The binder covers a mostly helical, largely polar patch on an AraC family transcriptional regulator from Balneolaceae, together with a short loop beside those helices. It is an 85-residue helical minibinder that reaches this surface with its first and third helices.

Target sequence: MGLLQMREYKEEIELAIRAFKNNIEDIHTVQEWASYANFSSTKSFSRQIKIHFGKPAIKVMTELRLQKVIELMLKSPEESLFCIARMVGLKDEKSLYDYVKYHTELSPTSLKKRVKKEKLRSEITEYNLGVKIQSVFTE

Starting binder: MSEEEKKKQLEYAKALVELQEKIQEANRNPKKLLTKEEQKSIDEAAEKLKSLKEKVGLKPEKKEPFNRVMRKYKKLKERQKKLKQ

Predicted starting complex, target first:
């Protein structure tokens, strides 16, 4: 097995992840994901995703969708829960609740509050730790 | 599938993703008029994708991702034309 072949295999999976993220609103099934990733066989695609990540393709999709939810809550704090659901390809706020509750054990409202608190704390902590604490330690 | 066909399929998949990402970056600021360099870069990515599509010969079930990206490309070009006016 050559290094070039292993590099091409890894590149195909990386392109598949990019294809999912770029089309997250429109990809609802593993079959659709395989199509956007330019795989001719959904079965082969699912197998390669499972080999690479150690988990089923549908679970990888769910985790990527959750990462996007958190990203939107951080970057677009004024966005409604319904709009966040639609932007990540979920039907409605209830679907968002089910995804978030299952994976974080928090409601979307509680997760959004936590994300806002962590953003504020990070900004205050970064300022205090980065500017003043660094000055004290780097004499 | 031969190694040549696999390589062409990979190049096509890469071109598809790359064009979509260039369009998304341009869409981050929809009121911004793109520079000539930015417009050339996007146009070259679109031509590369169209050329590779012809070489790989898309099956019917694979046409929607291509068509969707090309629609977004056309919408971007129309928006840039209006911003120029």
């Amino acid at each position: 097995m050559g290094l070039l072949q292993m590099r091409e295999y890894k590149e195909e999976i990386e392109l598949a992840i990019r294809a999912f993220k770029n089309n997250i609103e429109d990809i609802h099934t593993v079959q659709e994901w395989a199509s956007y990733a330019n795989f001719s066989s959904t079965k082969s695609f699912s197998r390669q995703i499972k080999i690479h990540f150690g988990k089923p393709a549908i679970k990888v999709m769910t985790e990527l969708r959750l990462q996007k939810v958190i990203e939107l809550m951080l970057k677009s704090p004024e966005e409604s829960l319904f709009c966040i659901a639609r932007m990540v390809g979920l039907k409605d706020e209830k679907s968002l609740y089910d995804y978030v509750k299952y994976h974080t054990e928090l409601s979307p409202t509680s997760l959004k509050k936590r994300v806002k608190k962590e953003k504020l704390r990070s900004e205050i902590t970064e300022y205090n730790l980065g500017v003043k604490i660094q000055s004290v330690f780097t004499e | 599938m031969s190694e040549e066909e696999k390589k062409k399929q990979l190049e096509y998949a890469k071109a598809l993703v790359e064009l979509q990402e260039k369009i998304q970056e341009a869409n981050r600021n929809p009121k911004k008029l793109l520079t000539k360099e930015e417009q050339k870069s996007i146009d070259e990515a679109a031509e590369k994708l169209k050329s590779l599509k012809e070489k790989v010969g898309l099956k019917p079930e694979k046409k929607e991702p291509f068509n969707r990206v090309m629609r977004k490309y056309k919408k971007l070009k129309e928006r840039q034309k209006k911003l120029k006016q």

All structures here are models, and every verdict on binding is a prediction drawn from them, with nothing measured. Substitutions are always in the binder. Each mutant is made from and compared with the working design, the best so far, which is initially the starting binder.

Problem: What happens with Val17Ile in helix 1 and Glu61His in helix 3?

Solution: The mutant is expected to be a much weaker binder. Val17 rests against target Leu15, Arg18 and Ala19, while isoleucine loses Leu15. Glu61 makes a backbone hydrogen bond to target Ser35, but histidine finds no lasting partner. Binder Gln9, Gln20 and Pro65 also lose contacts, suggesting a disturbance across both helices. Neither substitution is kept.

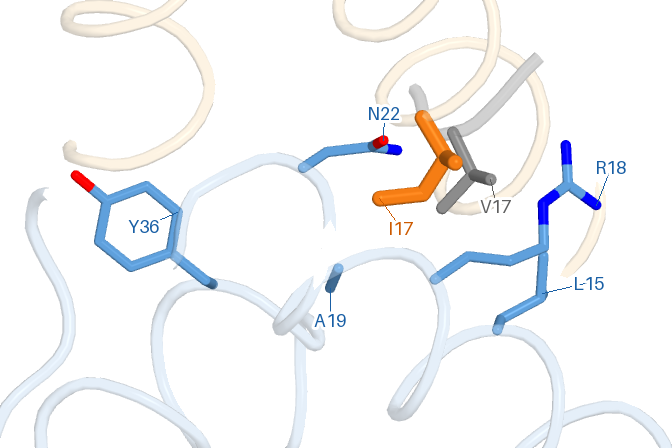
Val17Ile near target Leu15, Arg18 and Ala19, with the old side chain gray, the new one orange and target residues blue. Here and below, any dashes link polar atoms that lie close in one sampled model; the description keeps to bonds found in a majority of the models.

Problem: How do Glu21Tyr in helix 1 and Glu61Leu in helix 3 fare?

Solution: The modelled interaction gets far weaker, and the binder cannot be placed reliably. Glu21 forms a salt bridge with target Arg18 and a hydrogen bond with target Asn22. Neutral tyrosine cannot supply that charge pairing, although the leucine near target Ser35 may share the blame. Both are dropped.

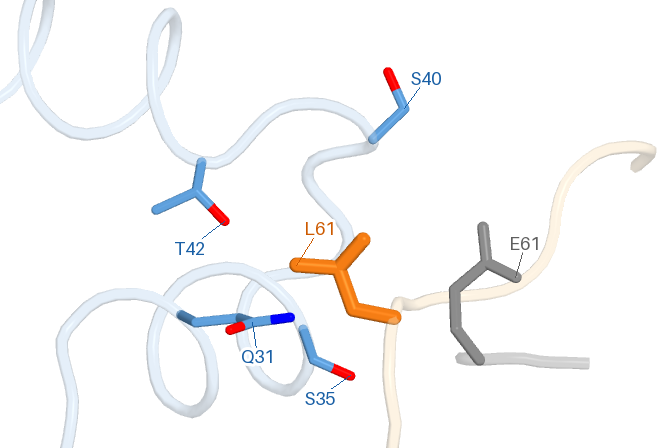
Glu61Leu, overlaid on the working design's pose, near target Ser35 and Ser40.

Problem: What follows from Lys14Gly and Glu21Gln, both in helix 1?

Solution: This mutant is predicted to bind much more weakly, with no dependable arrangement on the target. Lys14 pairs with target Glu11 and lies against target Leu15. Glycine can do neither and tends to destabilize helices, while glutamine keeps the shape of Glu21 without its charge. Losing the attractions to target Glu11 and Arg18 is a plausible cause. The working design stands.

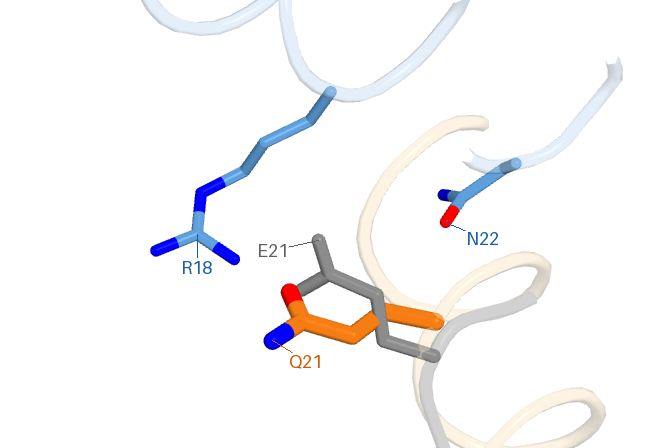
Glu21Gln beside target Arg18 and Asn22.

Problem: What do Tyr12Ile and Gln20Val do in helix 1?

Solution: A far weaker binder is expected, and its position is uncertain. Tyr12 leans on target Asn38, while Gln20 touches target Asn22 and hydrogen bonds to its backbone and to target Asn23. Valine has no polar side-chain group to offer, and isoleucine replaces a flat ring with a branched shape. Either could matter, and neither stays.

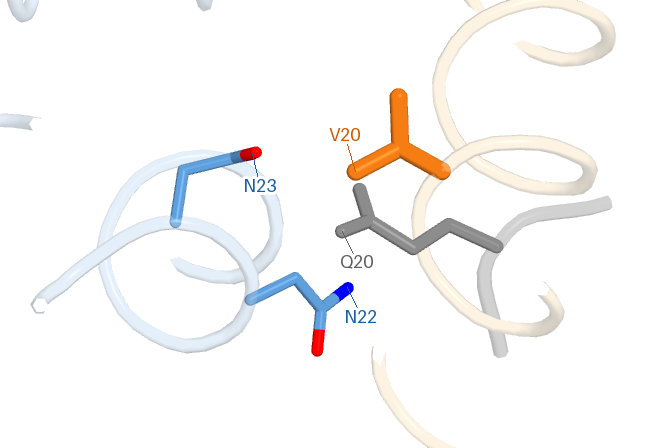
Gln20Val beside target Asn22 and Asn23.

Problem: What about Tyr12Phe and Gln20Ser at those same positions?

Solution: The mutant is predicted to bind more tightly. Phe12 still leans on target Asn38, so the tyrosine hydroxyl seems unnecessary there. Ser20 gives up target Asn22 but keeps a hydrogen bond to target Asn23.

Elsewhere, binder Glu21 settles against target Asn22, Pro65 against target Ser35, and Lys72 gains a hydrogen bond to target Asn23. Binder Leu10 loosens from target Glu11 and Glu12, and Gln24 loses its hydrogen bond to the target Asn22 backbone. The small polar serine may let its neighbours approach more closely, though the two substitutions cannot be credited separately. This becomes the working design.

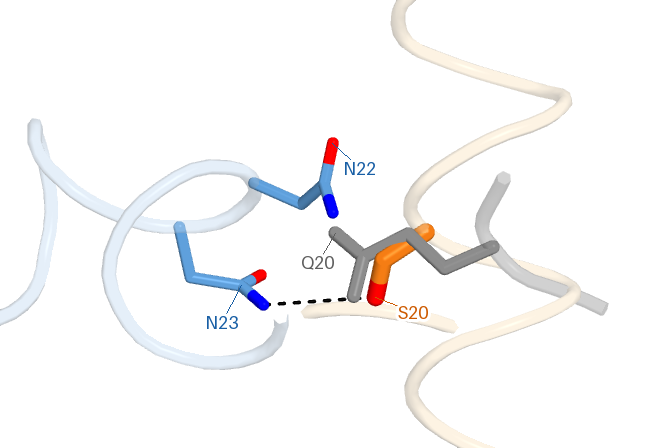
Gln20Ser beside target Asn22 and Asn23.

Problem: What is the effect of Glu21Asp in helix 1 with Glu61Asp in helix 3?

Solution: Predicted binding is much weaker, and no convincing complex emerges. Aspartate retains the negative charge but is one carbon shorter and less favorable in helices. At position 21 it may struggle to reach target Arg18 and Asn22, though the change near target Ser35 could also contribute. Both glutamates remain.

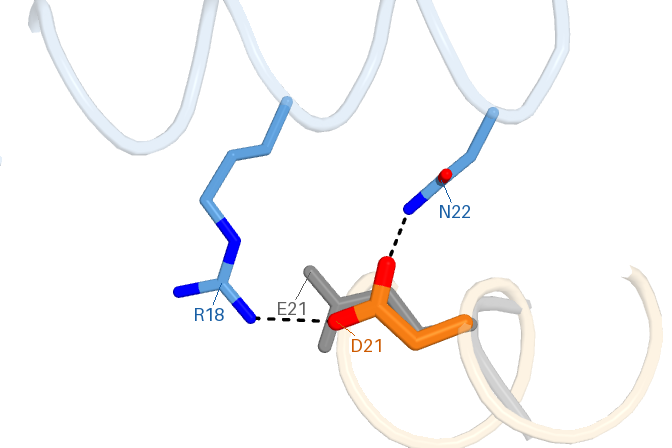
Glu21Asp beside target Arg18 and Asn22.

Problem: How does the binder respond to Leu10Ala in helix 1 and Glu61Arg in helix 3?

Solution: The modelled interaction gets weaker. Leu10 only grazes target Glu11, Glu12 and Leu15, and alanine makes no persistent contact. Arg61 loses the backbone hydrogen bond to target Ser35. Binder Lys14 also comes away from target Glu11 and Leu15, so some of the cost may be indirect. The pair is set aside.

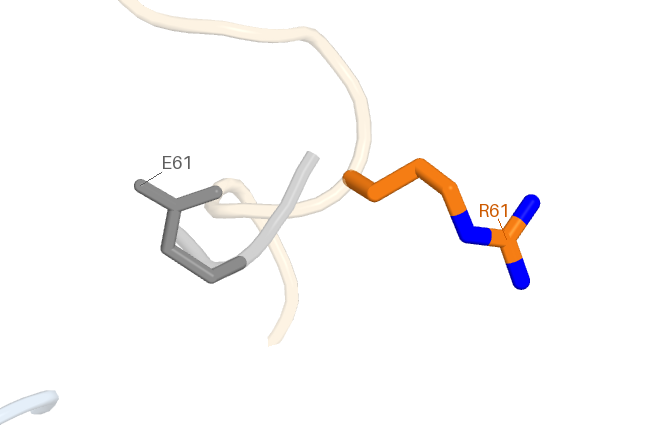
Glu61Arg, with the earlier binder overlaid on the new pose and no target residue near enough to draw.

Problem: What comes of Gln9Glu in helix 1 plus Arg68Phe in helix 3?

Solution: The mutant is expected to bind far more weakly and has no trustworthy placement. Gln9 hydrogen bonds to target Asn38, and glutamate lacks its side-chain donor. Arg68 lies against target Asp26 and forms a salt bridge with it, which a phenylalanine ring cannot do. Neither change is adopted.

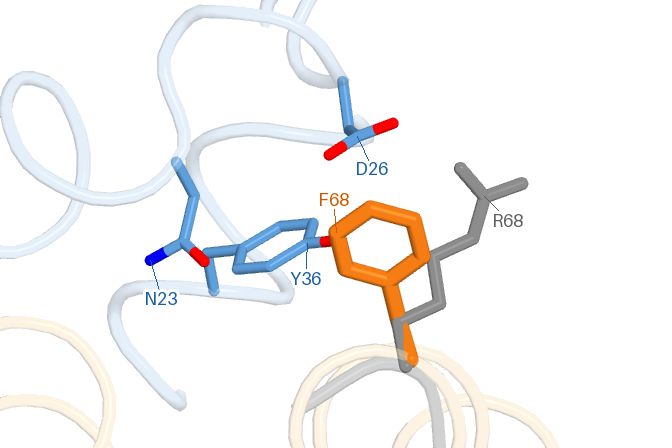
Arg68Phe near target Asn23, Asp26 and Tyr36.

Problem: How do Ser20His in helix 1 and Lys72Tyr in helix 3 compare with the working design?

Solution: They give a much weaker predicted binder whose pose is unresolved. Ser20 and Lys72 both hydrogen bond to target Asn23, and Lys72 also pairs with target Glu25 and Asp26. Introducing rings may crowd this polar spot while removing its complementary charge. Serine and lysine stay.

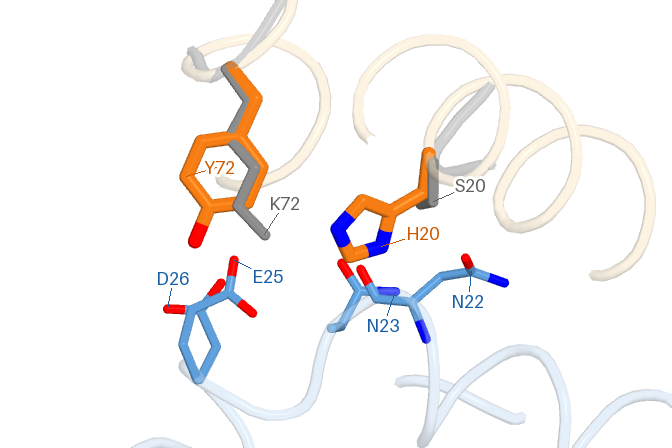
Lys72Tyr and Ser20His, overlaid on the working design's pose, near target Asn23, Glu25 and Asp26.

Problem: What happens when Lys14Ala in helix 1 joins Lys72Glu in helix 3?

Solution: The modelled interaction weakens greatly, leaving the binder's location in doubt. Alanine cannot pair with target Glu11 and has little surface to offer target Leu15. Glutamate at 72 would face the acidic target Glu25 and Asp26, probably turning attraction into repulsion. Both lysines are retained.

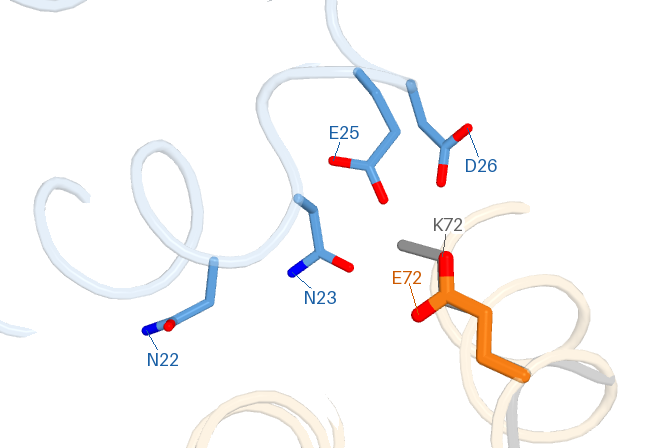
Lys72Glu, overlaid on the working design's pose, near target Asn23, Glu25 and Asp26.

Problem: What do Arg68Tyr and Lys72Leu do in helix 3?

Solution: The mutant is predicted to bind far more weakly, again without a reliable pose. The original residues, a helical turn apart, present positive charge to target Asp26, with Lys72 also reaching target Glu25. Neutral replacements would leave those acids uncompensated, a likely reason for the loss. The working design is unchanged.

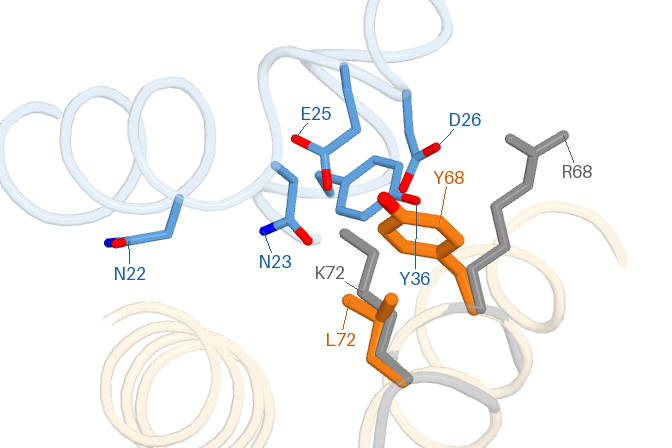
Arg68Tyr and Lys72Leu, overlaid on the working design's pose, near target Glu25, Asp26 and Tyr36.

Problem: How does helix 1 fare with Lys14Leu and Val17Phe?

Solution: This is expected to be a much weaker binder. Leu14 still touches target Leu15 but has no salt bridge to target Glu11. Phe17 meets target Leu15, Arg18 and Ala19 as valine does, yet the binder sits differently, perhaps to accommodate the ring. Touching the same residues need not mean fitting them equally well. Both changes are discarded.

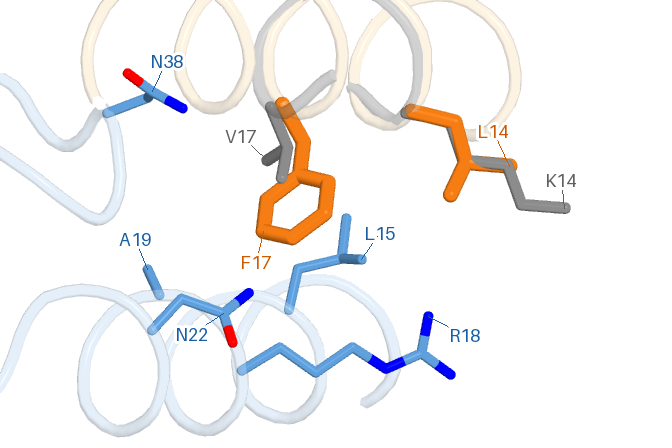
Val17Phe and Lys14Leu near target Leu15, Arg18 and Ala19, with the earlier binder overlaid on the new pose.

Problem: What results from Glu18Arg and Gln24Leu in helix 1?

Solution: Predicted binding falls sharply. Binder Glu18 only brushes target Arg18, and an arginine in its place, now of like charge, holds no contact. Gln24 rests on target Asn22, which leucine scarcely reaches. Binder Ser20 trades its hydrogen bond to target Asn23 for contact with Asn22, and Val17 leaves target Leu15. A shift of the helix may explain the large cost. Neither substitution carries forward.

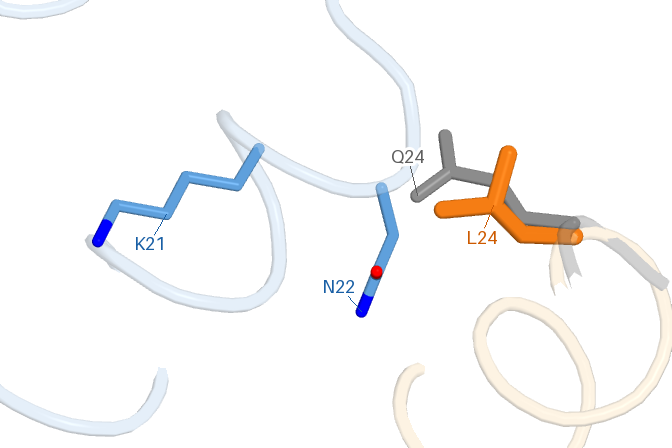
Gln24Leu near target Lys21 and Asn22.

Problem: What about Val17Ser with Gln24Trp, also in helix 1?

Solution: The modelled interaction is much weaker, with no well-defined complex. Serine offers less nonpolar surface to target Leu15 and Ala19 than valine, while tryptophan may be too bulky where Gln24 meets target Asn22. Their effects cannot be separated, and both are left behind.

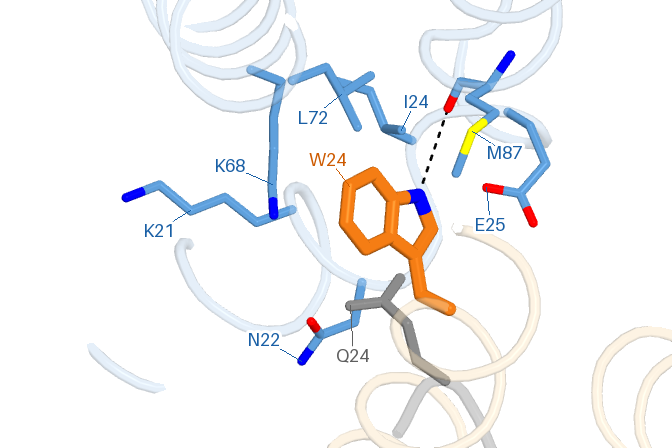
Gln24Trp near target Lys21, Asn22 and Glu25.

Problem: How do Lys62His and Pro65Ser behave in helix 3?

Solution: The mutant is predicted to bind much more weakly. Lys62 touches target Ser40, whereas histidine lies on target Asn38. Pro65 sits against target Ser35 and Tyr36, whereas serine hydrogen bonds to the target's Ser35 backbone and Asn38. Binder Glu61 and Arg68 gain contacts too, but Gln9 loses target Asn38 and Val17 loses target Ala19. The new hydrogen bonds apparently fail to repay the lost fit, so the working design holds.

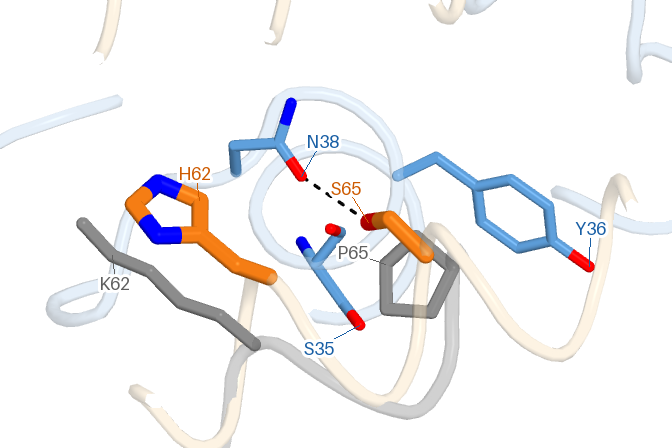
Pro65Ser and Lys62His near target Ser35, Tyr36 and Asn38, with the earlier binder overlaid on the new pose.

Problem: What happens in helix 1 when Lys14Asn accompanies Val17Phe?

Solution: A far weaker binder is predicted, and it cannot be positioned with confidence. Asparagine is short and uncharged, a poor stand-in for lysine beside target Glu11 and Leu15. Phe17 again brings extra bulk to the valine's site, but it never appears alone, so its own cost is unknown. Neither is kept.

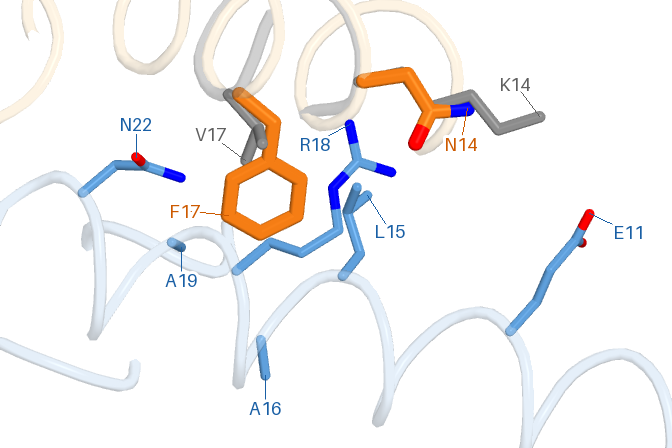
Val17Phe and Lys14Asn, overlaid on the working design's pose, near target Glu11, Leu15, Arg18 and Ala19.

Problem: What is the effect of Leu16Met in helix 1 and Lys59Leu in a loop?

Solution: The mutant is expected to be a much stronger binder. Met16 lies against target Tyr36 as leucine does, and its flexible, sulfur-containing side chain may suit the ring better. Position 59 has no stable target contact before or after. Binder Leu10 now meets target Asn38, and Lys62 hydrogen bonds to the backbone of target Ser35 and Ala37. Meanwhile binder Gln9 loses its hydrogen bonds to target Asn38, and Glu21 its hydrogen bond to target Asn22. These contacts do not reveal which substitution drives the gain. Both are kept.

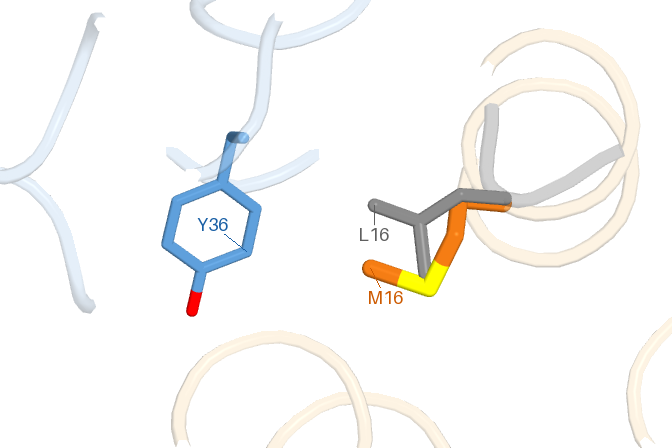
Leu16Met beside target Tyr36.

The best design overall carries Tyr12Phe, Leu16Met, Gln20Ser and Lys59Leu. It has a confidently modelled interface and is predicted to bind much more tightly than the starting binder.

Final binder: MSEEEKKKQLEFAKAMVELSEKIQEANRNPKKLLTKEEQKSIDEAAEKLKSLKEKVGLLPEKKEPFNRVMRKYKKLKERQKKLKQ

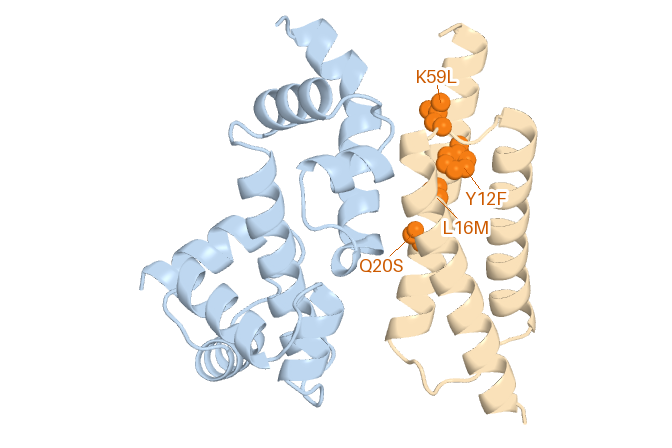
The final complex, with the target pale blue, the binder pale orange and side chains that differ from the start as orange spheres.

Because substitutions come in pairs, the preferences at single positions are inferences. The predictions favor matched charges on long side chains: binder Lys14 for target Glu11, Glu21 for target Arg18, and Arg68 and Lys72 for the acidic patch of target Glu25 and Asp26. Binder Arg28 also pairs with target Glu71, though it lies near the like-charged target Lys68 and Lys75.

For nonpolar contact, they favor compact Val17 against target Leu15, Arg18 and Ala19, with Met16 and Pro65 against target Tyr36. Around the target's asparagines, they favor small polar Ser20 at Asn23, Gln24 at Asn22, and Leu10 and Ala13 at Asn38. Binder Lys62 ties down the nearby target backbone at Ser35 and Ala37.

The predictions argue against neutralizing or reversing the paired charges, shortening Glu21, resizing Val17, or putting bulky rings at binder positions 20 and 24. Glu61 is also best left alone, since every mutant replacing it is predicted to bind more weakly, although the final contacts do not explain why.